Q: The target is a hemerythrin-like domain-containing protein, with this sequence: MKFAIPSSLKAEHEELHAELAQAIKAGGRTGEAAAAVAKLMHPHFVKEEEFALPPLGLLAALSRGQIEDGMADVVKMTDQLEAELPGMLAEHRHIVAALEALVDAAKAENKPHHVRFAKKLISHARAEEEVSYPTALLIGRFVKALLAGGKPKVA

The starting minibinder is: PSPAERREARRTIAALRRAVREDRPSEVLRLAYELLPYALGFGDLEVAQEVFALLAEYAERRARRR

Predicted starting complex, target first:
């Protein structure tokens, strides 16, 4: 059975895409700043949905002591996350900078809905850095060690 | 594991629960990473299950906080 991104996180990405599209349609400085965010956010979310977030889909099963077929696939994803992590953190810094510009533009144009969106996405990125990414890496380490018979040194 | 090791693990799990309640992400991840070698080394799946349950709760809460 193939594991997938937790439904709550997938729904949040879909909501953020829709809110970004609304900010772009607002036009003006807000629309221009939102378009700059989109240029950075879209390829970054593709990577997250490909290898960074799917490992979190194992948390429910792991919390119940259930060992799933296909766990080797999660190790591939978390190895890729580990290799790409410095670049993804740099992408977060660029996205946050673009979002701060969006906050300024939306404030100047009295568009509080888009200010709230920008702050929501900044918070989302911070949660990924502080919790989601390290948790995915921990899952990978745990599964890798489990598949190797519990030994700490794996590849 | 020895009785002392079991007591230490219980104390660390209690600290992890507190860190989750208090929304201290660095502490949460540090304690979870500390418990992993214990759970793997002793085959203590109950500890691993507790850690992953707390991480599942925390990751979802942090992702949806707005």
């Amino acid at each position: 059975m193939k594991f997938a991104i937790p439904s709550s996180l997938k729904a949040e990405h879909e909501e953020l895409h829709a809110e970004l599209a609304q900010a772009i349609k607002a036009g003006g400085r807000t629309g221009e700043a939102a378009a700059a965010v989109a240029k950075l956010m879209h390829p970054h979310f593709v990577k997250e949905e490909e290898f960074a977030l799917p490992p979190l889909g194992l948390l429910a099963a792991l919390s119940r002591g259930q060992i799933e077929d296909g766990m080797a696939d999660v190790v591939k994803m978390t190895d890729q996350l580990e290799a790409e992590l410095p670049g993804m953190l740099a992408e977060h810094r660029h996205i946050v900078a673009a979002l701060e510009a969006l906050v300024d533009a939306a404030k100047a144009e009295n568009k509080p809905h888009h200010v709230r969106f920008a702050k929501k996405l900044i918070s989302h990125a911070r949660a990924e850095e502080e919790v989601s990414y390290p948790t995915a890496l921990l899952i990978g380490r745990f599964v890798k060690a489990l598949l190797a018979g519990g030994k700490p040194k794996v590849a | 594991p020895s009785p002392a090791e079991r007591r230490e693990a219980r104390r660390t799990i209690a600290a992890l629960r507190r860190a989750v309640r208090e929304d201290r992400p660095s502490e949460v991840l540090r304690l979870a990473y500390e418990l992993l070698p214990y759970a793997l080394g002793f085959g203590d799946l109950e500890v691993a299950q507790e850690v992953f349950a707390l991480l599942a709760e925390y990751a979802e809460r942090r992702a949806r906080r707005r």

A: Every structure and binding outcome here is predicted by computation, not measured.

Q: Does Pro25Asn+Phe52Asn+Glu60Leu affect how the binder binds the target?

A: It seems to: predicted binding weakens sharply. Pro25 rested against target Glu130, Phe52 against target Leu62, Ser63 and Phe142, and Glu60 grazed target Ser8. The mutant has no reliable placement. Losing the aromatic ring may matter, but the mutations can't be separated.

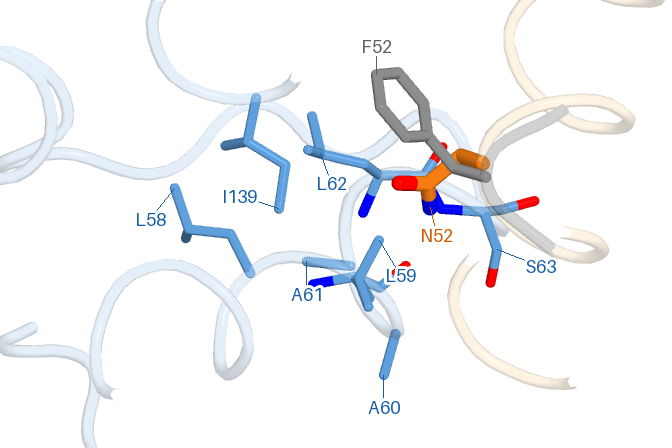
Phe52Asn, overlaid on the parent's pose near target Leu62 and Ser63, with the old side chain gray, the new one orange and target residues blue. In every panel, a dashed line is a polar contact in that particular model; the text follows the consensus of the predictions, so the two can differ.

Q: Weaker or stronger: the binder with Ala59Arg?

A: Much weaker, by prediction. Ala59, on the binder's third helix, only brushed target Val131, and with arginine no convincing complex forms. That long, charged side chain may not fit here.

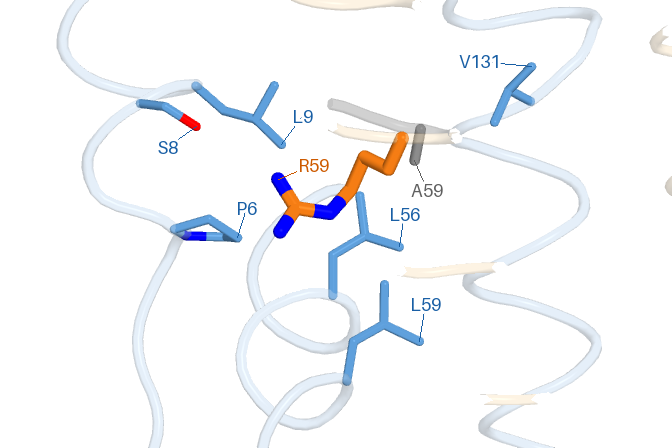
Ala59Arg near target Leu56, Leu59 and Val131.

Q: What is expected of Gln49Tyr, relative to the parent?

A: Likely severely impaired. Gln49 lay along target Ser63, Arg64 and Gly65, where a helix turns into a loop. The binding mode becomes uncertain, perhaps because a rigid ring can't follow that surface.

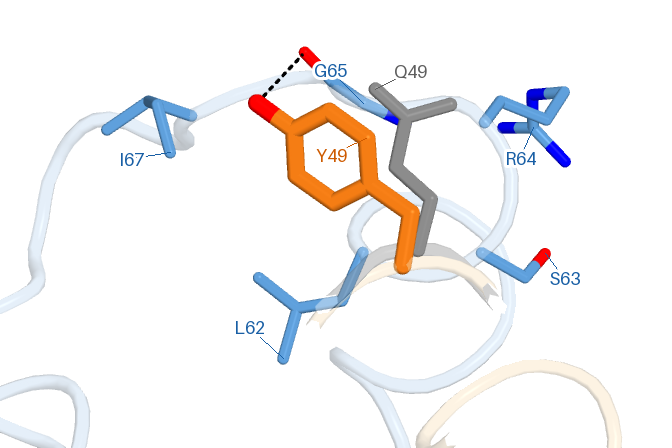
Gln49Tyr beside target Ser63, Arg64 and Gly65.

Q: Tell me whether Ala56Lys affects binding.

A: Modelled binding drops steeply. Lysine keeps alanine's contact with target Leu59 and adds target Ala60, while binder Arg66 leaves target Lys120. This nonpolar spot probably suits a small, uncharged residue.

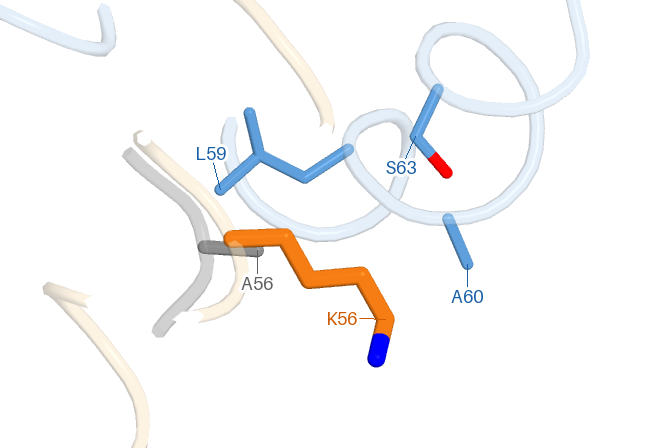
Ala56Lys beside target Leu59 and Ala60.

Q: Is Arg66Asp weaker or stronger?

A: Stronger, in the prediction, so it becomes the parent. The binder's terminal arginine had a salt bridge to target Glu12 and touched target Lys120; aspartate merely skims target Ser123. These contacts don't explain the gain.

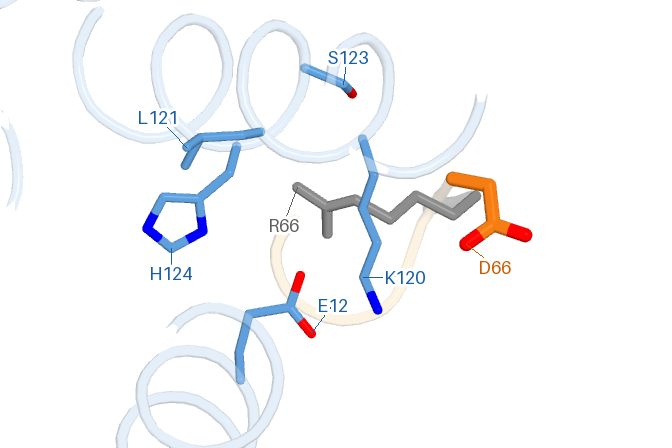
Arg66Asp near target Glu12, Lys120 and Ser123.

Q: How should Gly43Gln compare with this parent?

A: Likely comparable, and it isn't kept. Neither residue in this binder loop holds a steady contact. Elsewhere, binder Phe52 gains target Leu138 and binder Arg62 loses target Ala127.

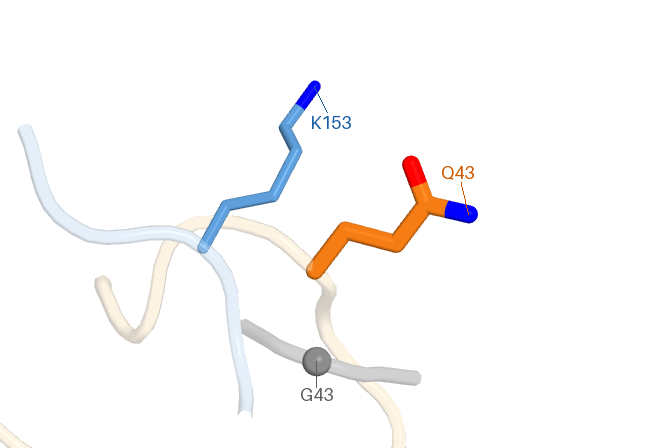
Gly43Gln near target Lys153, with the parent overlaid on the mutant's pose.

Q: Does Ala48Tyr make a difference?

A: It seems to: predicted binding is far weaker. Alanine touched target Phe142; tyrosine also reaches target Leu62, Gly65 and Ile67. Binder Gln49 gains a hydrogen bond to target Arg64's backbone, but binder Arg62 loses target Ala127. Despite the added contact, the bulky ring may disturb how the helix sits.

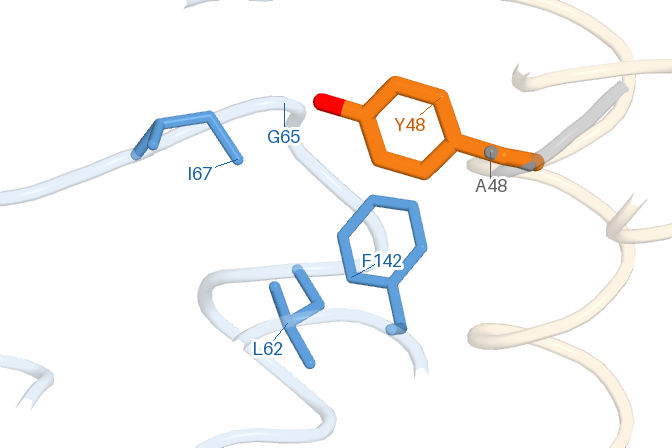
Ala48Tyr among target Leu62, Gly65, Ile67 and Phe142.

Q: Weaker or stronger with Pro25Lys+Tyr33Phe+Asp66Leu?

A: Predicted to be far weaker, with no dependable pose. Phenylalanine lacks the hydroxyl with which Tyr33 could hydrogen-bond to the target backbone at Pro134 and Leu138, but Pro25 and Asp66 change too, so the cause is unclear.

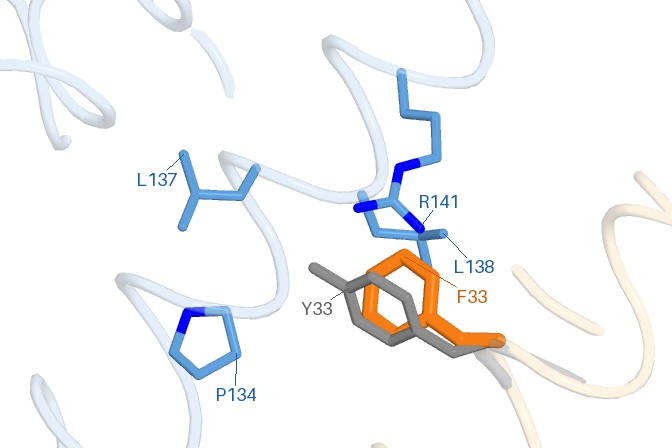
Tyr33Phe, overlaid on the parent's pose near target Pro134, Leu138 and Arg141.

Q: What is the expected outcome of Pro25Asn+Arg64Ser+Asp66Thr?

A: Likely greatly impaired, with no clear docking position. Binder Arg64 and Asp66 hardly touched target Ser8 and Ser123, respectively. That casts suspicion on losing Pro25, next to target Glu130, without isolating it.

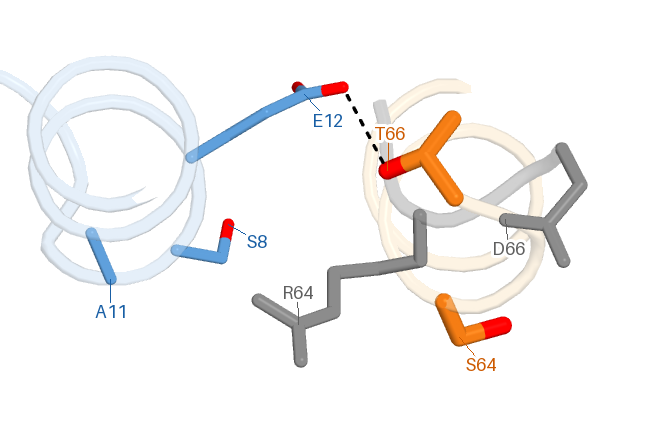
Asp66Thr and Arg64Ser, with target Ser8, Ala11 and Glu12.

Q: Does Arg65Lys affect binding?

A: Not in the prediction, and the parent stays. Both positive side chains, at the end of the binder's third helix, only graze target Ser123.

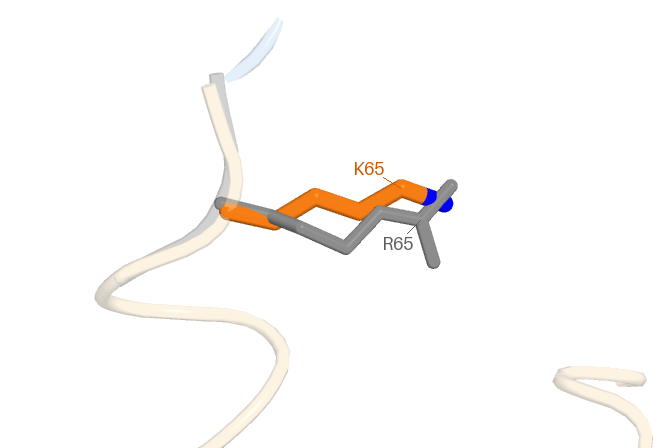
Arg65Lys, with no target residue close enough to draw.

Q: Is the Tyr33Ile mutant weaker or stronger?

A: Much weaker, as modelled. On the binder's second helix, tyrosine lay against target Leu138 and Arg141 and made those backbone hydrogen bonds. Short, branched isoleucine scarcely reaches either residue, suggesting that length matters. Binder Glu60 also trades its hydrogen bond to target Ser8 for simple contact.

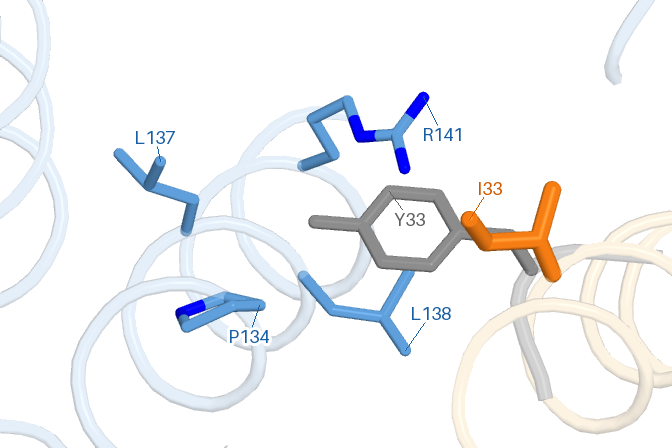
Tyr33Ile near target Pro134, Leu138 and Arg141.

Q: Give the expected outcome of Gly41Val.

A: Likely similar to the parent, which stays. Glycine brushed target Pro152; valine finds no lasting partner, though binder Leu45 now meets target Val154. The position looks peripheral.

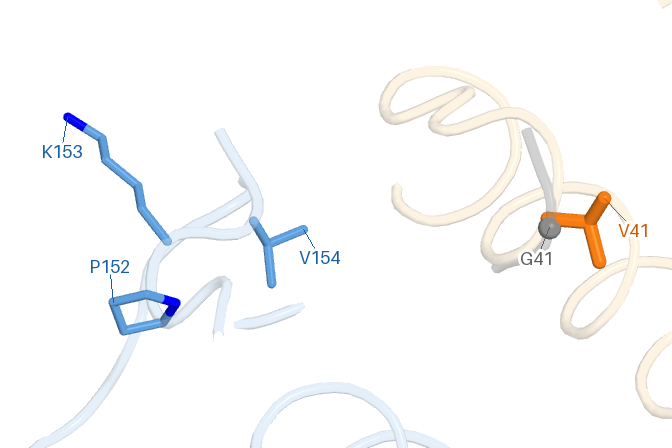
Gly41Val near target Pro152, Lys153 and Val154.

Q: Tell me whether Leu29Phe changes binding.

A: It seems to: predicted binding improves, making this the parent. Leucine sat on target Pro134, whereas phenylalanine spans target Val131, Pro134 and Thr135, and binder Phe52 gains target Ile139. The broader ring probably covers this largely nonpolar patch better.

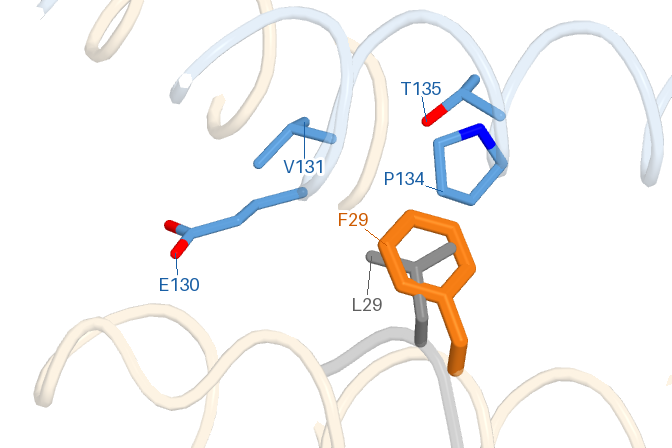
Leu29Phe beside target Val131, Pro134 and Thr135.

Q: Weaker or stronger with Pro25Gly+Leu36Met+Leu40Phe?

A: Far weaker, by prediction, with no trustworthy arrangement. Leu36 pressed on target Leu138 and Phe142, and Leu40 on target Phe142 and Leu146. Reshaping them may spoil the hydrophobic fit, though losing Pro25 could equally be responsible.

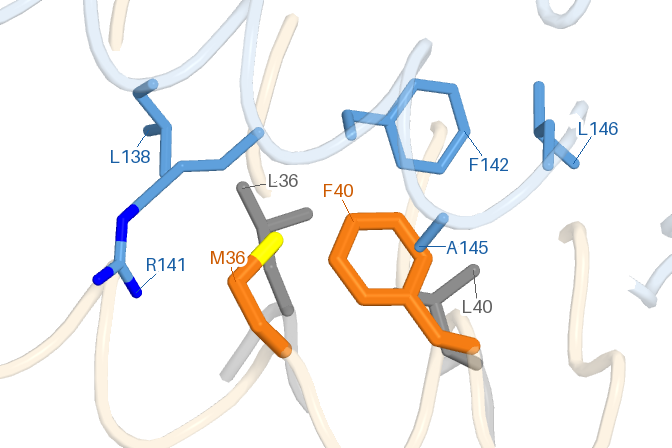
Leu40Phe and Leu36Met near target Leu138, Phe142 and Leu146.

Q: How is Tyr33Arg+Pro37Asp+Ala59Gln expected to fare?

A: Likely improved, and all three carry forward. Like tyrosine, Arg33 lies against target Leu138 and Arg141, though it brings positive charges together. Asp37 may offset that, forming a salt bridge to target Arg141 where proline had no steady contact. Gln59 hydrogen-bonds to target Ser132, where alanine only brushed target Val131, and binder Phe29 gains target Leu138. No single mutation can take the credit.

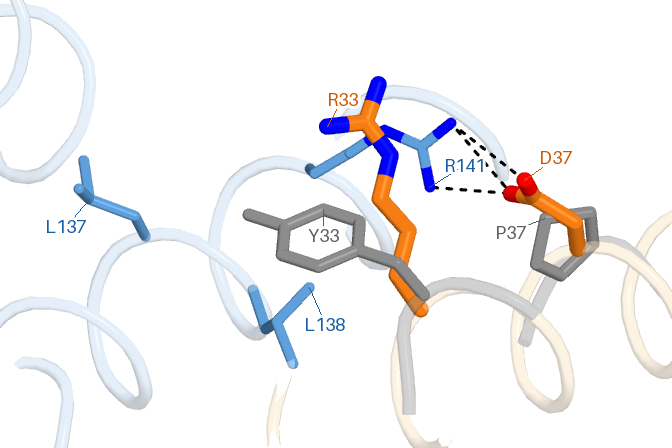
Tyr33Arg and Pro37Asp beside target Leu138 and Arg141.

Q: Does Asp66Arg affect binding?

A: It doesn't appear to in the prediction, so aspartate stays. In this parent, Asp66 hydrogen-bonds to target His124's backbone but sits against the like-charged target Glu12. Arginine instead makes a salt bridge with that glutamate and touches target Lys120. The trade may be even.

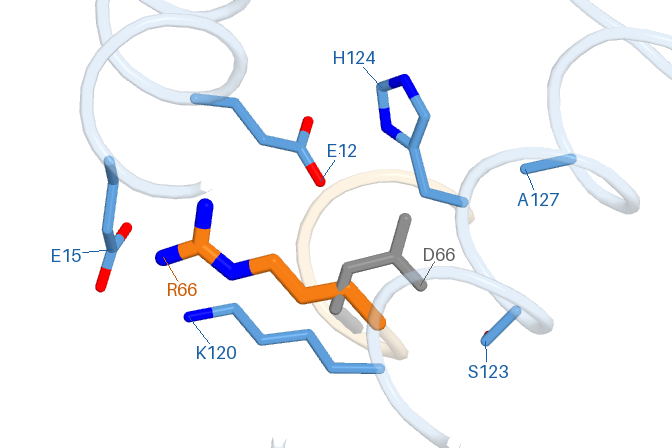
Asp66Arg near target Glu12, Lys120 and His124.

Q: Is Gln49Lys+Phe52Ser+Arg62Glu weaker or stronger?

A: Predicted to be much weaker, without a settled pose. Gln49 hydrogen-bonded to target Arg64's backbone, Phe52 nestled among target Leu59, Leu62, Ile139 and Phe142, and Arg62 paired with target Glu130. Serine would leave a hydrophobic gap and glutamate would face its own charge, but their shares are unknown.

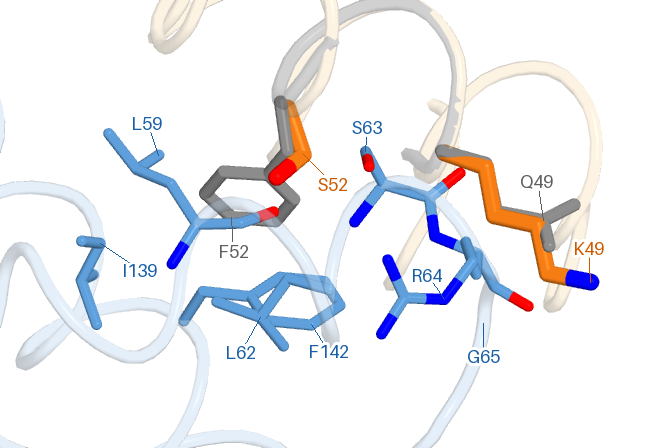
Phe52Ser and Gln49Lys, overlaid on the parent's pose near target Leu62, Arg64 and Phe142.

Q: What is expected of Phe29His+Gln59Asn+Asp66Arg?

A: Likely comparable, so none is kept. His29 retains much of phenylalanine's packing and hydrogen-bonds to target Thr135. Asn59 shifts its hydrogen bond from target Ser132 to that same threonine. Arg66 has no stable partner, and binder Leu36 loses target Leu138. Gains and losses may cancel.

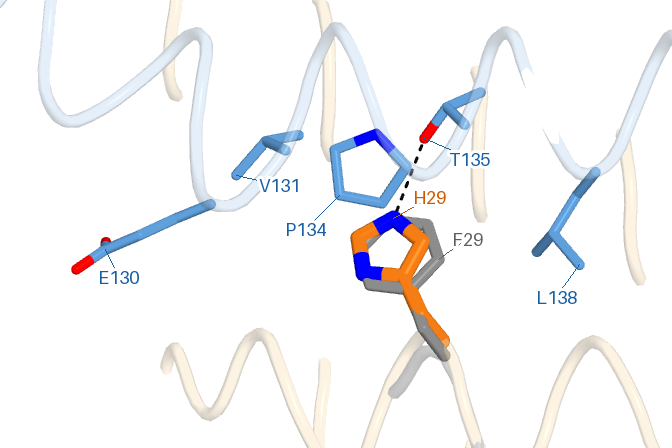
Phe29His beside target Val131, Pro134, Thr135 and Leu138.

Q: Does Arg33Lys alter binding?

A: Predicted binding is about the same, and arginine stays. Lysine also lies against target Leu138 and Arg141, with the same charge mismatch. Either long side chain seems to serve.

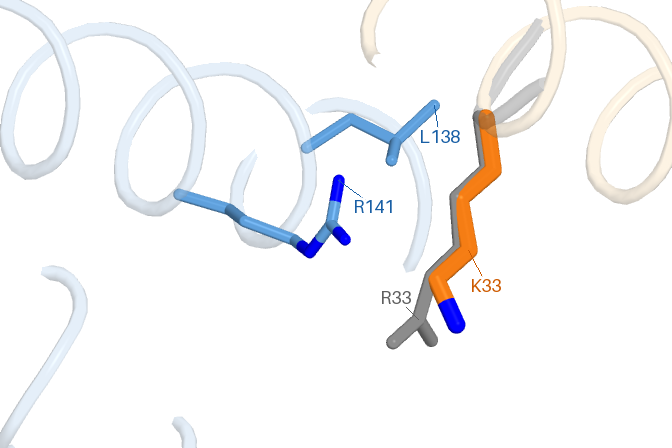
Arg33Lys beside target Leu138 and Arg141.

Q: Which design is best overall?

A: The one carrying Leu29Phe+Tyr33Arg+Pro37Asp+Ala59Gln+Arg66Asp. It is predicted to bind far better than the start, with a confidently modelled interface: PSPAERREARRTIAALRRAVREDRPSEVFRLARELLDYALGFGDLEVAQEVFALLAEYQERRARRD

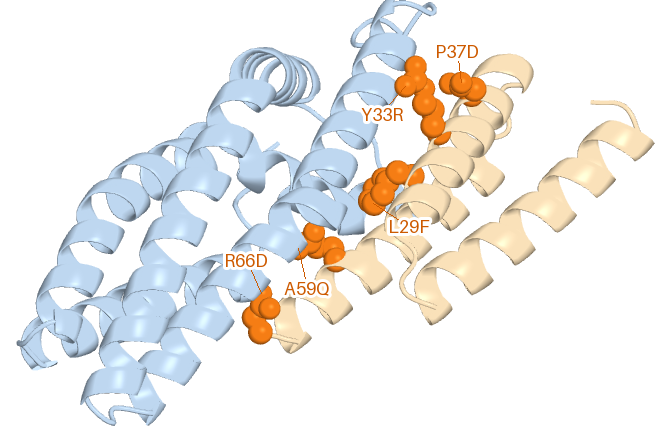
The final complex, with the target pale blue, the binder pale orange and side chains changed from the start as orange spheres.

Q: What does this target want from a binder?

A: The predictions favor hydrophobic cover for target Leu59, Leu62 and the helical face from Val131 to Leu146. On the binder, that means a ring at 29, leucines at 36 and 40, and Phe52, although the last three changed only in groups. Position 33 appears to need a long side chain: tyrosine, or arginine or lysine alongside Asp37.

Around that core, they favor polar partners: Asp37 for target Arg141, Arg62 for target Glu130, Gln49 for the backbone of target Arg64, and a neutral amide at 59 for target Ser132 or Thr135. Only Gln49 among these was changed alone from its final form. Binder positions 41, 43 and 65 seem tolerant, and the early advantage of Asp66 over arginine disappears in the later parent.

The predictions disfavor bulk in place of binder Ala48 and Ala56, tyrosine at 49, arginine at 59 and isoleucine at 33. Keeping Pro25 is prudent, since every mutant lacking it loses a reliable pose, though always with other mutations present.